The target is a luciferase domain-containing protein from Actinomycetes.

Target sequence, possibly a single domain: MAAASRAMTQLVSWPDLVVARPSCGTGWALRSVRAEIAHFHSDRSADLHLTAGKIRRFENDLKDLSAIRLVPDSHWVTICLECDADIDLLLTLVSVALHAHQGCPDPGSVPPARCNDQHGGRARDFP

Starting nanobody, numbered sequentially along the chain: DVQLVESGGGLVHPGGSLRLSCAASGRTFDDVGMGWFRQAPGKDREFVAAINRNGHATYYADSVQGRFTISRDNDKNSVYLQMNSLKPEDTAVYYCAARESVRAPTIPENYDYWGRGTQVTVSS

Folding the sequences together gives this model.
Amino acid sequence: MAAASRAMTQLVSWPDLVVARPSCGTGWALRSVRAEIAHFHSDRSADLHLTAGKIRRFENDLKDLSAIRLVPDSHWVTICLECDADIDLLLTLVSVALHAHQGCPDPGSVPPARCNDQHGGRARDFP
Amino acid sequence: DVQLVESGGGLVHPGGSLRLSCAASGRTFDDVGMGWFRQAPGKDREFVAAINRNGHATYYADSVQGRFTISRDNDKNSVYLQMNSLKPEDTAVYYCAARESVRAPTIPENYDYWGRGTQVTVSS
Repeated sequence: MAAASRAMTQLVSWPDLVVARPSCGTGWALRSVRAEIAHFHSDRSADLHLTAGKIRRFENDLKDLSAIRLVPDSHWVTICLECDADIDLLLTLVSVALHAHQGCPDPGSVPPARCNDQHGGRARDFP
Repeated sequence: DVQLVESGGGLVHPGGSLRLSCAASGRTFDDVGMGWFRQAPGKDREFVAAINRNGHATYYADSVQGRFTISRDNDKNSVYLQMNSLKPEDTAVYYCAARESVRAPTIPENYDYWGRGTQVTVSS
């Protein structure tokens, strides 16, 4: 079973998460009542909606983790899912994201942050 | 800062059970991941169990999987370790620890705050 599928199997048991269609139109999403938390566009990666504040808070940890790809100016991080340690990291970061969105930024006052998927919805990528 | 106080240790016969508690004070408890580590005399401190901030993900050392259960109660600022089917090899000082880091929960260096420990002795 691919690492993304194993992670999804665990995460769907969390009471704070429901499976949804991602706003980008591609793959699977997990959402809370407040926000989309994760997008799974492939069997080998996920995009996590950590928020800009949590990315700044954990920047030193995140940049040193080989499974994590930081995207400039993004509210999302990308995690590569190849082994069980990557799944453990993903579960940790989903918990951080859930907590971040319970801090209740106004979800209607800013356009939804776009996930890091370059292929979603035929949108052209930024530089 | 977070201050951590363990309790519930003691002497128990092989096959018995104990429940360890760790009371936290200070910073917001739901902003930290929690772990249990143990150290037997003359050995390195080793990972036992961890639980993430919201309580939904848990991690166990292979040697305790299926016998120990970690849980947390964010309303009481407490974390617990239910230890069943105890063996003499489980004899150690058990430490509660808290981490702000998102790094691996099994590595003691990733934990920022530590309790003083509670002794667990499993003896016939």

Every structure and effect reported here rests on a computed prediction of the interface, not on measurement.

The first variant carries D30N in the nanobody's CDR1, where D30 only grazes target H99. Swapped into the starting design, the mutation is predicted to impair binding severely. No reliable pose emerges, and so faint a contact does not explain the cost of removing the charge.

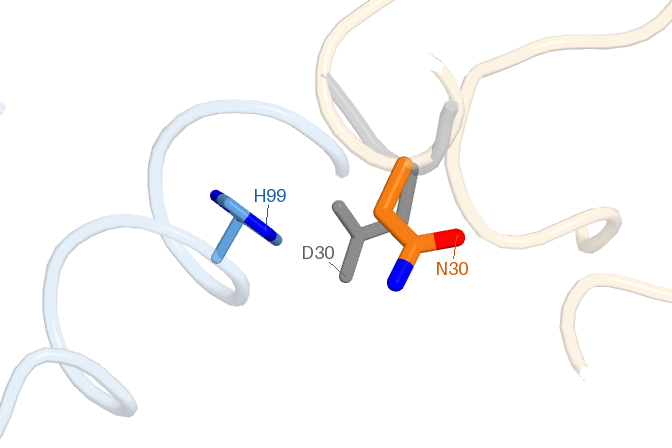
D30N overlaid on the earlier pose near target H99, with the old side chain gray, the new one orange and the target blue. Only one of the repeated predictions is pictured each time, with dashes for its possible hydrogen bonds; some don't hold up in repeat predictions, and the text doesn't count them.

N52V+S101P changes N52 in CDR2, which rests against target S95, and S101 in CDR3, which hydrogen-bonds to target D61. The predicted outcome for engagement of the target is a large loss. The binder cannot be placed with confidence. Proline removes a hydroxyl and constrains the backbone, while valine removes a polar amide, so either could be responsible.

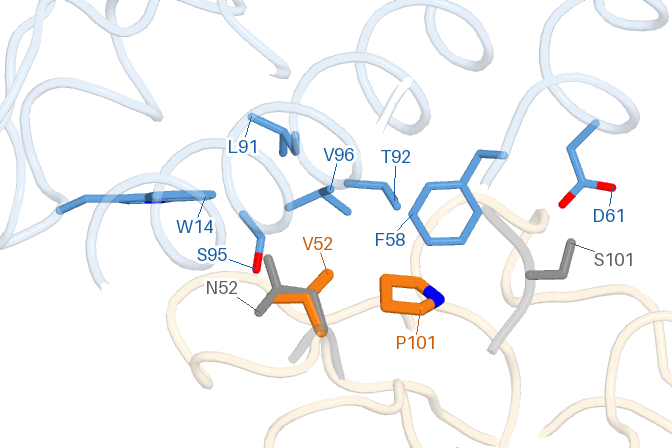
N52V+S101P overlaid on the earlier pose, with target residues including D61 and S95.

Y59S+S101A+V102Y alters CDR2 residue Y59, which hydrogen-bonds to target T92 and the D88 backbone, along with S101, a partner of target D61, and V102, which nestles against target F58, D61 and L93. For predicted binding, the combination is highly detrimental. It yields no dependable pose. Serine may be too short to replace Y59, alanine lacks the S101 hydroxyl, and tyrosine may crowd the valine site, but these effects cannot be separated.

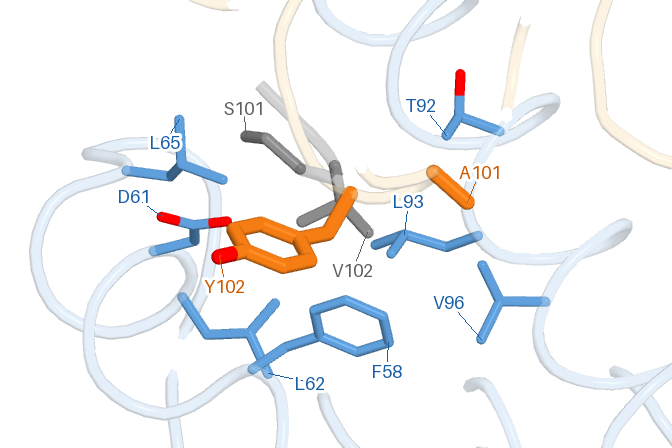
S101A and V102Y overlaid on the earlier pose, with target residues including F58, D61 and L93.

D30E+N52S+R53K replaces residues that respectively brush target H99, lie against S95 and lean on V96. Introduced together, these mutations sharply weaken modelled binding. The pose becomes uncertain although every charge is preserved, suggesting that length or shape matters at one or more of these positions.

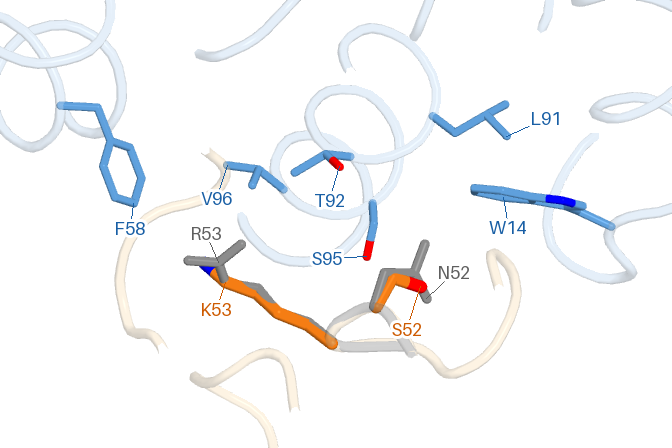
N52S and R53K overlaid on the earlier pose, with target residues including S95 and V96.

F29S+G33E+A104S changes two CDR1 residues and one in CDR3, none in steady contact with the target. The computed outcome is an improvement, and this variant becomes the working design. Binder E33 now hydrogen-bonds to target S95, and binder R53 also settles against that serine. Glutamate plausibly helps by reaching a hydroxyl that glycine cannot, although S29 and S104, still without stable contacts, may contribute indirectly.

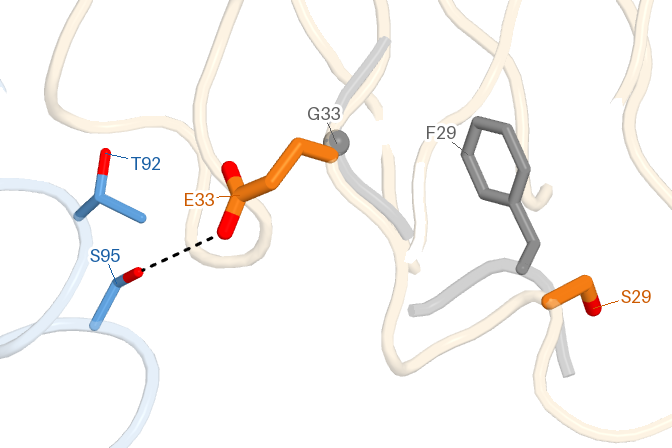
F29S and G33E, with target T92 and S95.

S101Y replaces the CDR3 serine that hydrogen-bonds to target D61. For expected binding, it is strongly detrimental. No trustworthy pose remains. Tyrosine retains a hydroxyl but carries it on a bulky ring, which probably fits poorly beside the target helix.

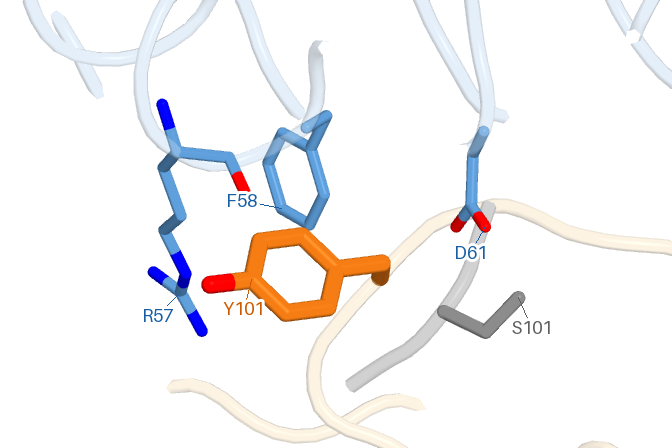
S101Y overlaid on the earlier pose, with target R57, F58 and D61.

D31G removes a CDR1 side chain that, in the working design, forms salt bridges with target K54 and R57 and both touches and hydrogen-bonds to H99. The change is predicted to impair binding greatly. G31 makes no lasting contact, the pose shifts, and binder R53 leaves target V96. The carboxylate appears to anchor this design to a basic patch.

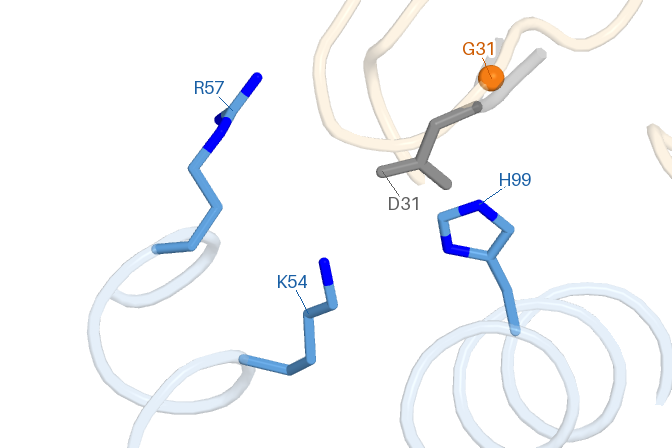
D31G, with target K54, R57 and H99.

N52P substitutes the CDR2 asparagine lying against target S95. The modelled result for engagement is a large loss. Proline still touches S95, and binder Y59 regains a hydrogen bond to target T92, but binder R53 loses contact with S95. These modest changes hardly explain the size of the effect; proline may strain the loop backbone.

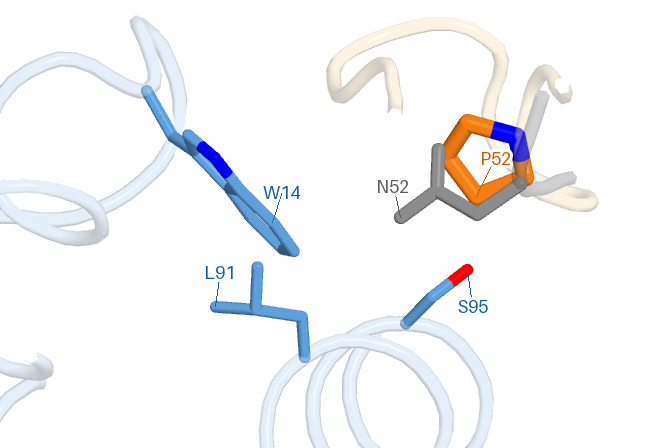
N52P, with target W14, L91 and S95.

V102A trims the CDR3 valine, which now sits among target F58, D61, T92 and L93 and bonds to D61 through its backbone. For computed binding, the mutation is severely detrimental. The binder has no well-defined placement, probably because alanine underfills a largely hydrophobic site. With the earlier variant containing V102Y, this is consistent with a preference for intermediate size.

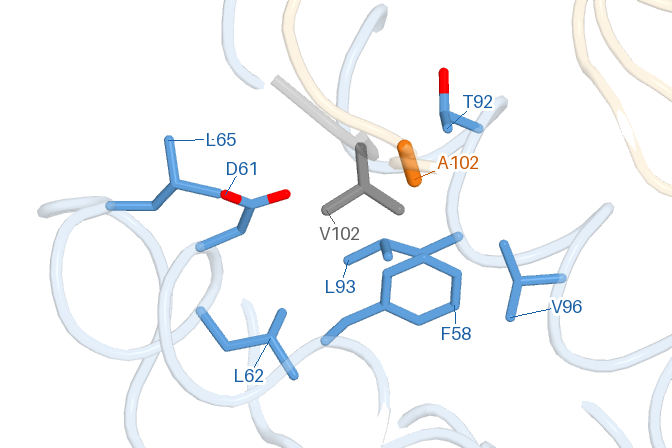
V102A overlaid on the earlier pose, with target residues including F58, D61, T92 and L93.

N52F+Y59S enlarges the residue beside target S95 and shortens the tyrosine that lies on target D88 and bonds to its backbone. Placed in the working design, the pair markedly reduces predicted binding. No reliable pose is found. Both variants containing Y59S fare badly, but neither isolates it, and crowding by phenylalanine is also plausible.

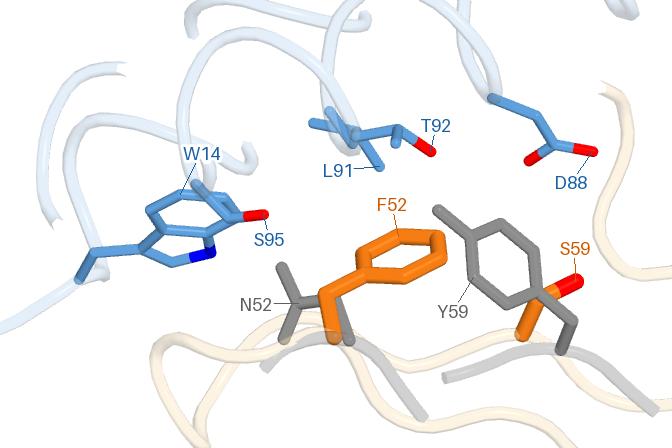
N52F+Y59S, with target W14, D88, L91, T92 and S95.

D31T puts a neutral, branched residue in place of the aspartate engaging target K54, R57 and H99. The expected outcome for engagement is a loss. T31 only skims H99, and the salt bridges disappear. Binder R53 moves from target S95 and V96 to H99, binder V102 loses its packing against target D61, and binder Y59 gains a hydrogen bond to target T92. As with D31G, the missing charge is a likely cause, though the penalty is milder.

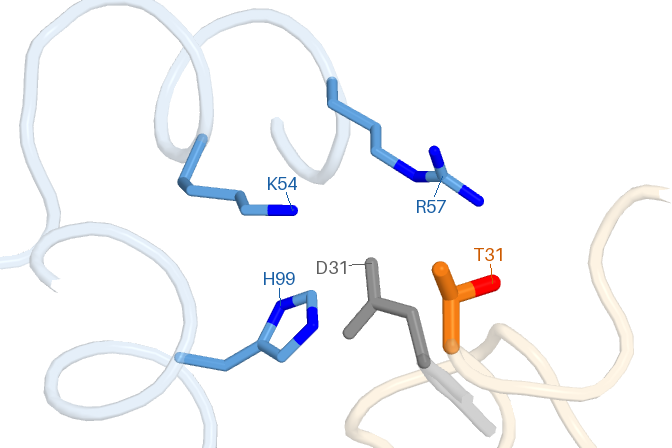
D31T, with target K54, R57 and H99.

H56L changes the CDR2 histidine resting on target loop residues W14 and P15. For modelled binding, it is very detrimental. The pose is no longer dependable. A flat, polar ring may suit the tryptophan and proline surfaces better than a branched aliphatic chain.

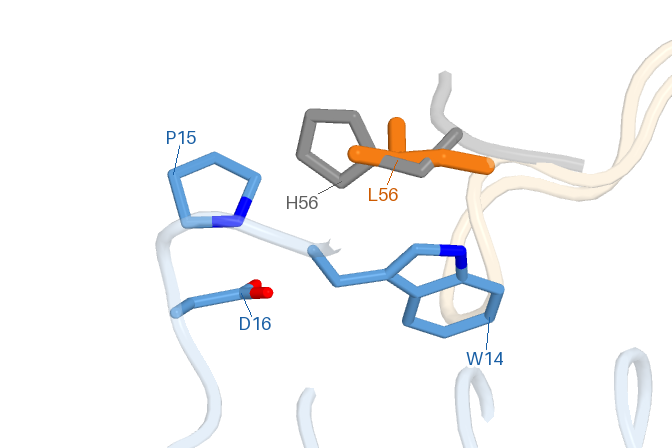
H56L overlaid on the earlier pose, with target W14, P15 and D16.

N52T again replaces the asparagine against target S95. Swapped into the working design, it boosts predicted binding and is carried forward. T52 keeps the S95 contact, binder N54 gains a hydrogen bond to target D16, and binder E33 loses its bond to target S95. Threonine's compact, branched, polar side chain may shape CDR2 favorably without proline's constraint. The similar valine and serine appeared only alongside other mutations, so their own effects are unknown.

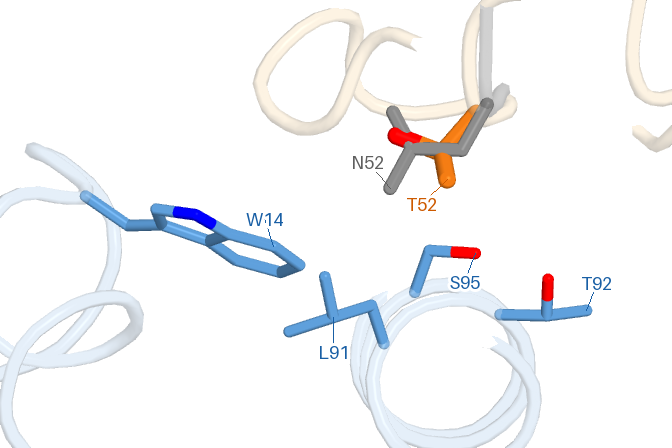
N52T, with target W14, L91, T92 and S95.

R99K+I107T changes two CDR3 residues: R99 scarcely reaches target T92, and I107 has no persistent target contact. The predicted outcome is an improvement, and both mutations join the working design. Neither new residue contacts the target steadily, and binder S101 loses its hydrogen bond to target D61. The contacts do not explain the gain.

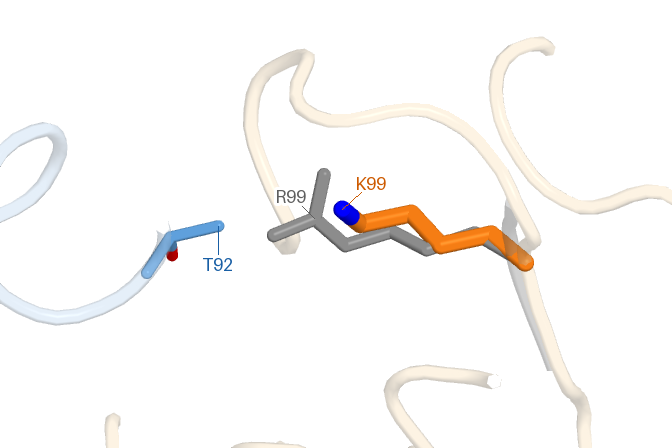
R99K, with target T92.

R53W replaces the CDR2 arginine lying across target S95 and V96. For computed binding, the mutation is beneficial, and it is retained. W53 lies against target L98, H99 and Q102, while its backbone hydrogen-bonds to S95. CDR1 contacts also change: the binder's S29 and D30 backbones bond to target H99 and R57, respectively, and binder V32 meets target F58. Binder D30 gives up a hydrogen bond to H99, and binder D31 loses its salt bridges. The broad indole probably covers this end of the helix better than arginine, which together with the new CDR1 contacts may offset those losses.

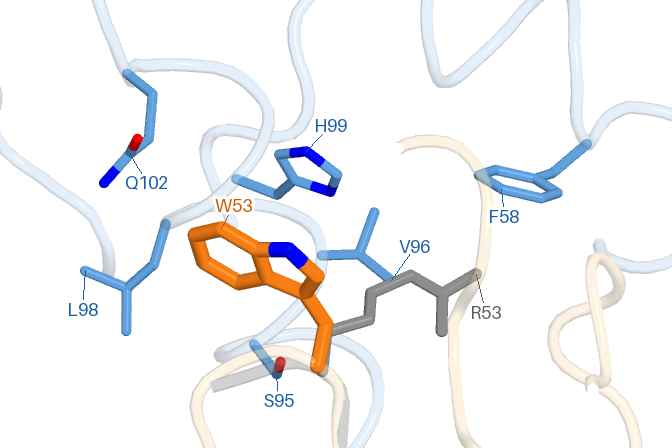
R53W, with target F58, S95, V96, L98, H99 and Q102.

The best design overall is F29S+G33E+N52T+R53W+R99K+A104S+I107T. It has a confidently modelled interface and is predicted to bind far better than the starting nanobody.

Final sequence: DVQLVESGGGLVHPGGSLRLSCAASGRTSDDVEMGWFRQAPGKDREFVAAITWNGHATYYADSVQGRFTISRDNDKNSVYLQMNSLKPEDTAVYYCAAKESVRSPTTPENYDYWGRGTQVTVSS

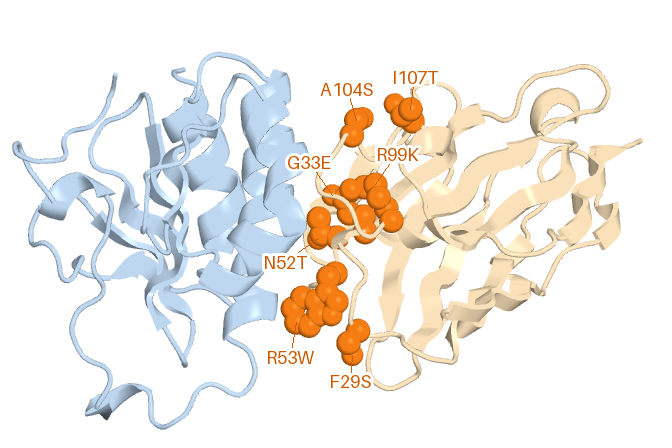
The final complex, with the target pale blue, the binder pale orange and the mutated side chains as orange spheres.

The predictions favor a binder that covers the target's helical surfaces at R57–D64 and D88–H99, together with the W14–D16 loop. In CDR2, they favor compact threonine at 52, a large aromatic at 53 and histidine at 56, with N54 hydrogen-bonding to target D16 and S95, and Y59 to target D88 and T92. In CDR3, they favor a small residue at 101 and a medium-sized hydrophobe at 102 against target F58 and L93. Binder R103, never varied, supplies a positive charge for target D61 and D64. In CDR1, the favored design retains aspartates at 30 and 31, although the D31 salt bridges are absent once W53 is present, and its E33 ends up bonded to target T92.

The predictions disfavor proline at binder position 52, leucine at 56, tyrosine at 101, alanine at 102 and, at least in the designs where it was tried, loss of the acid at 30 or 31. Y59S and V102Y are also suspect, but only on the evidence of combined mutations.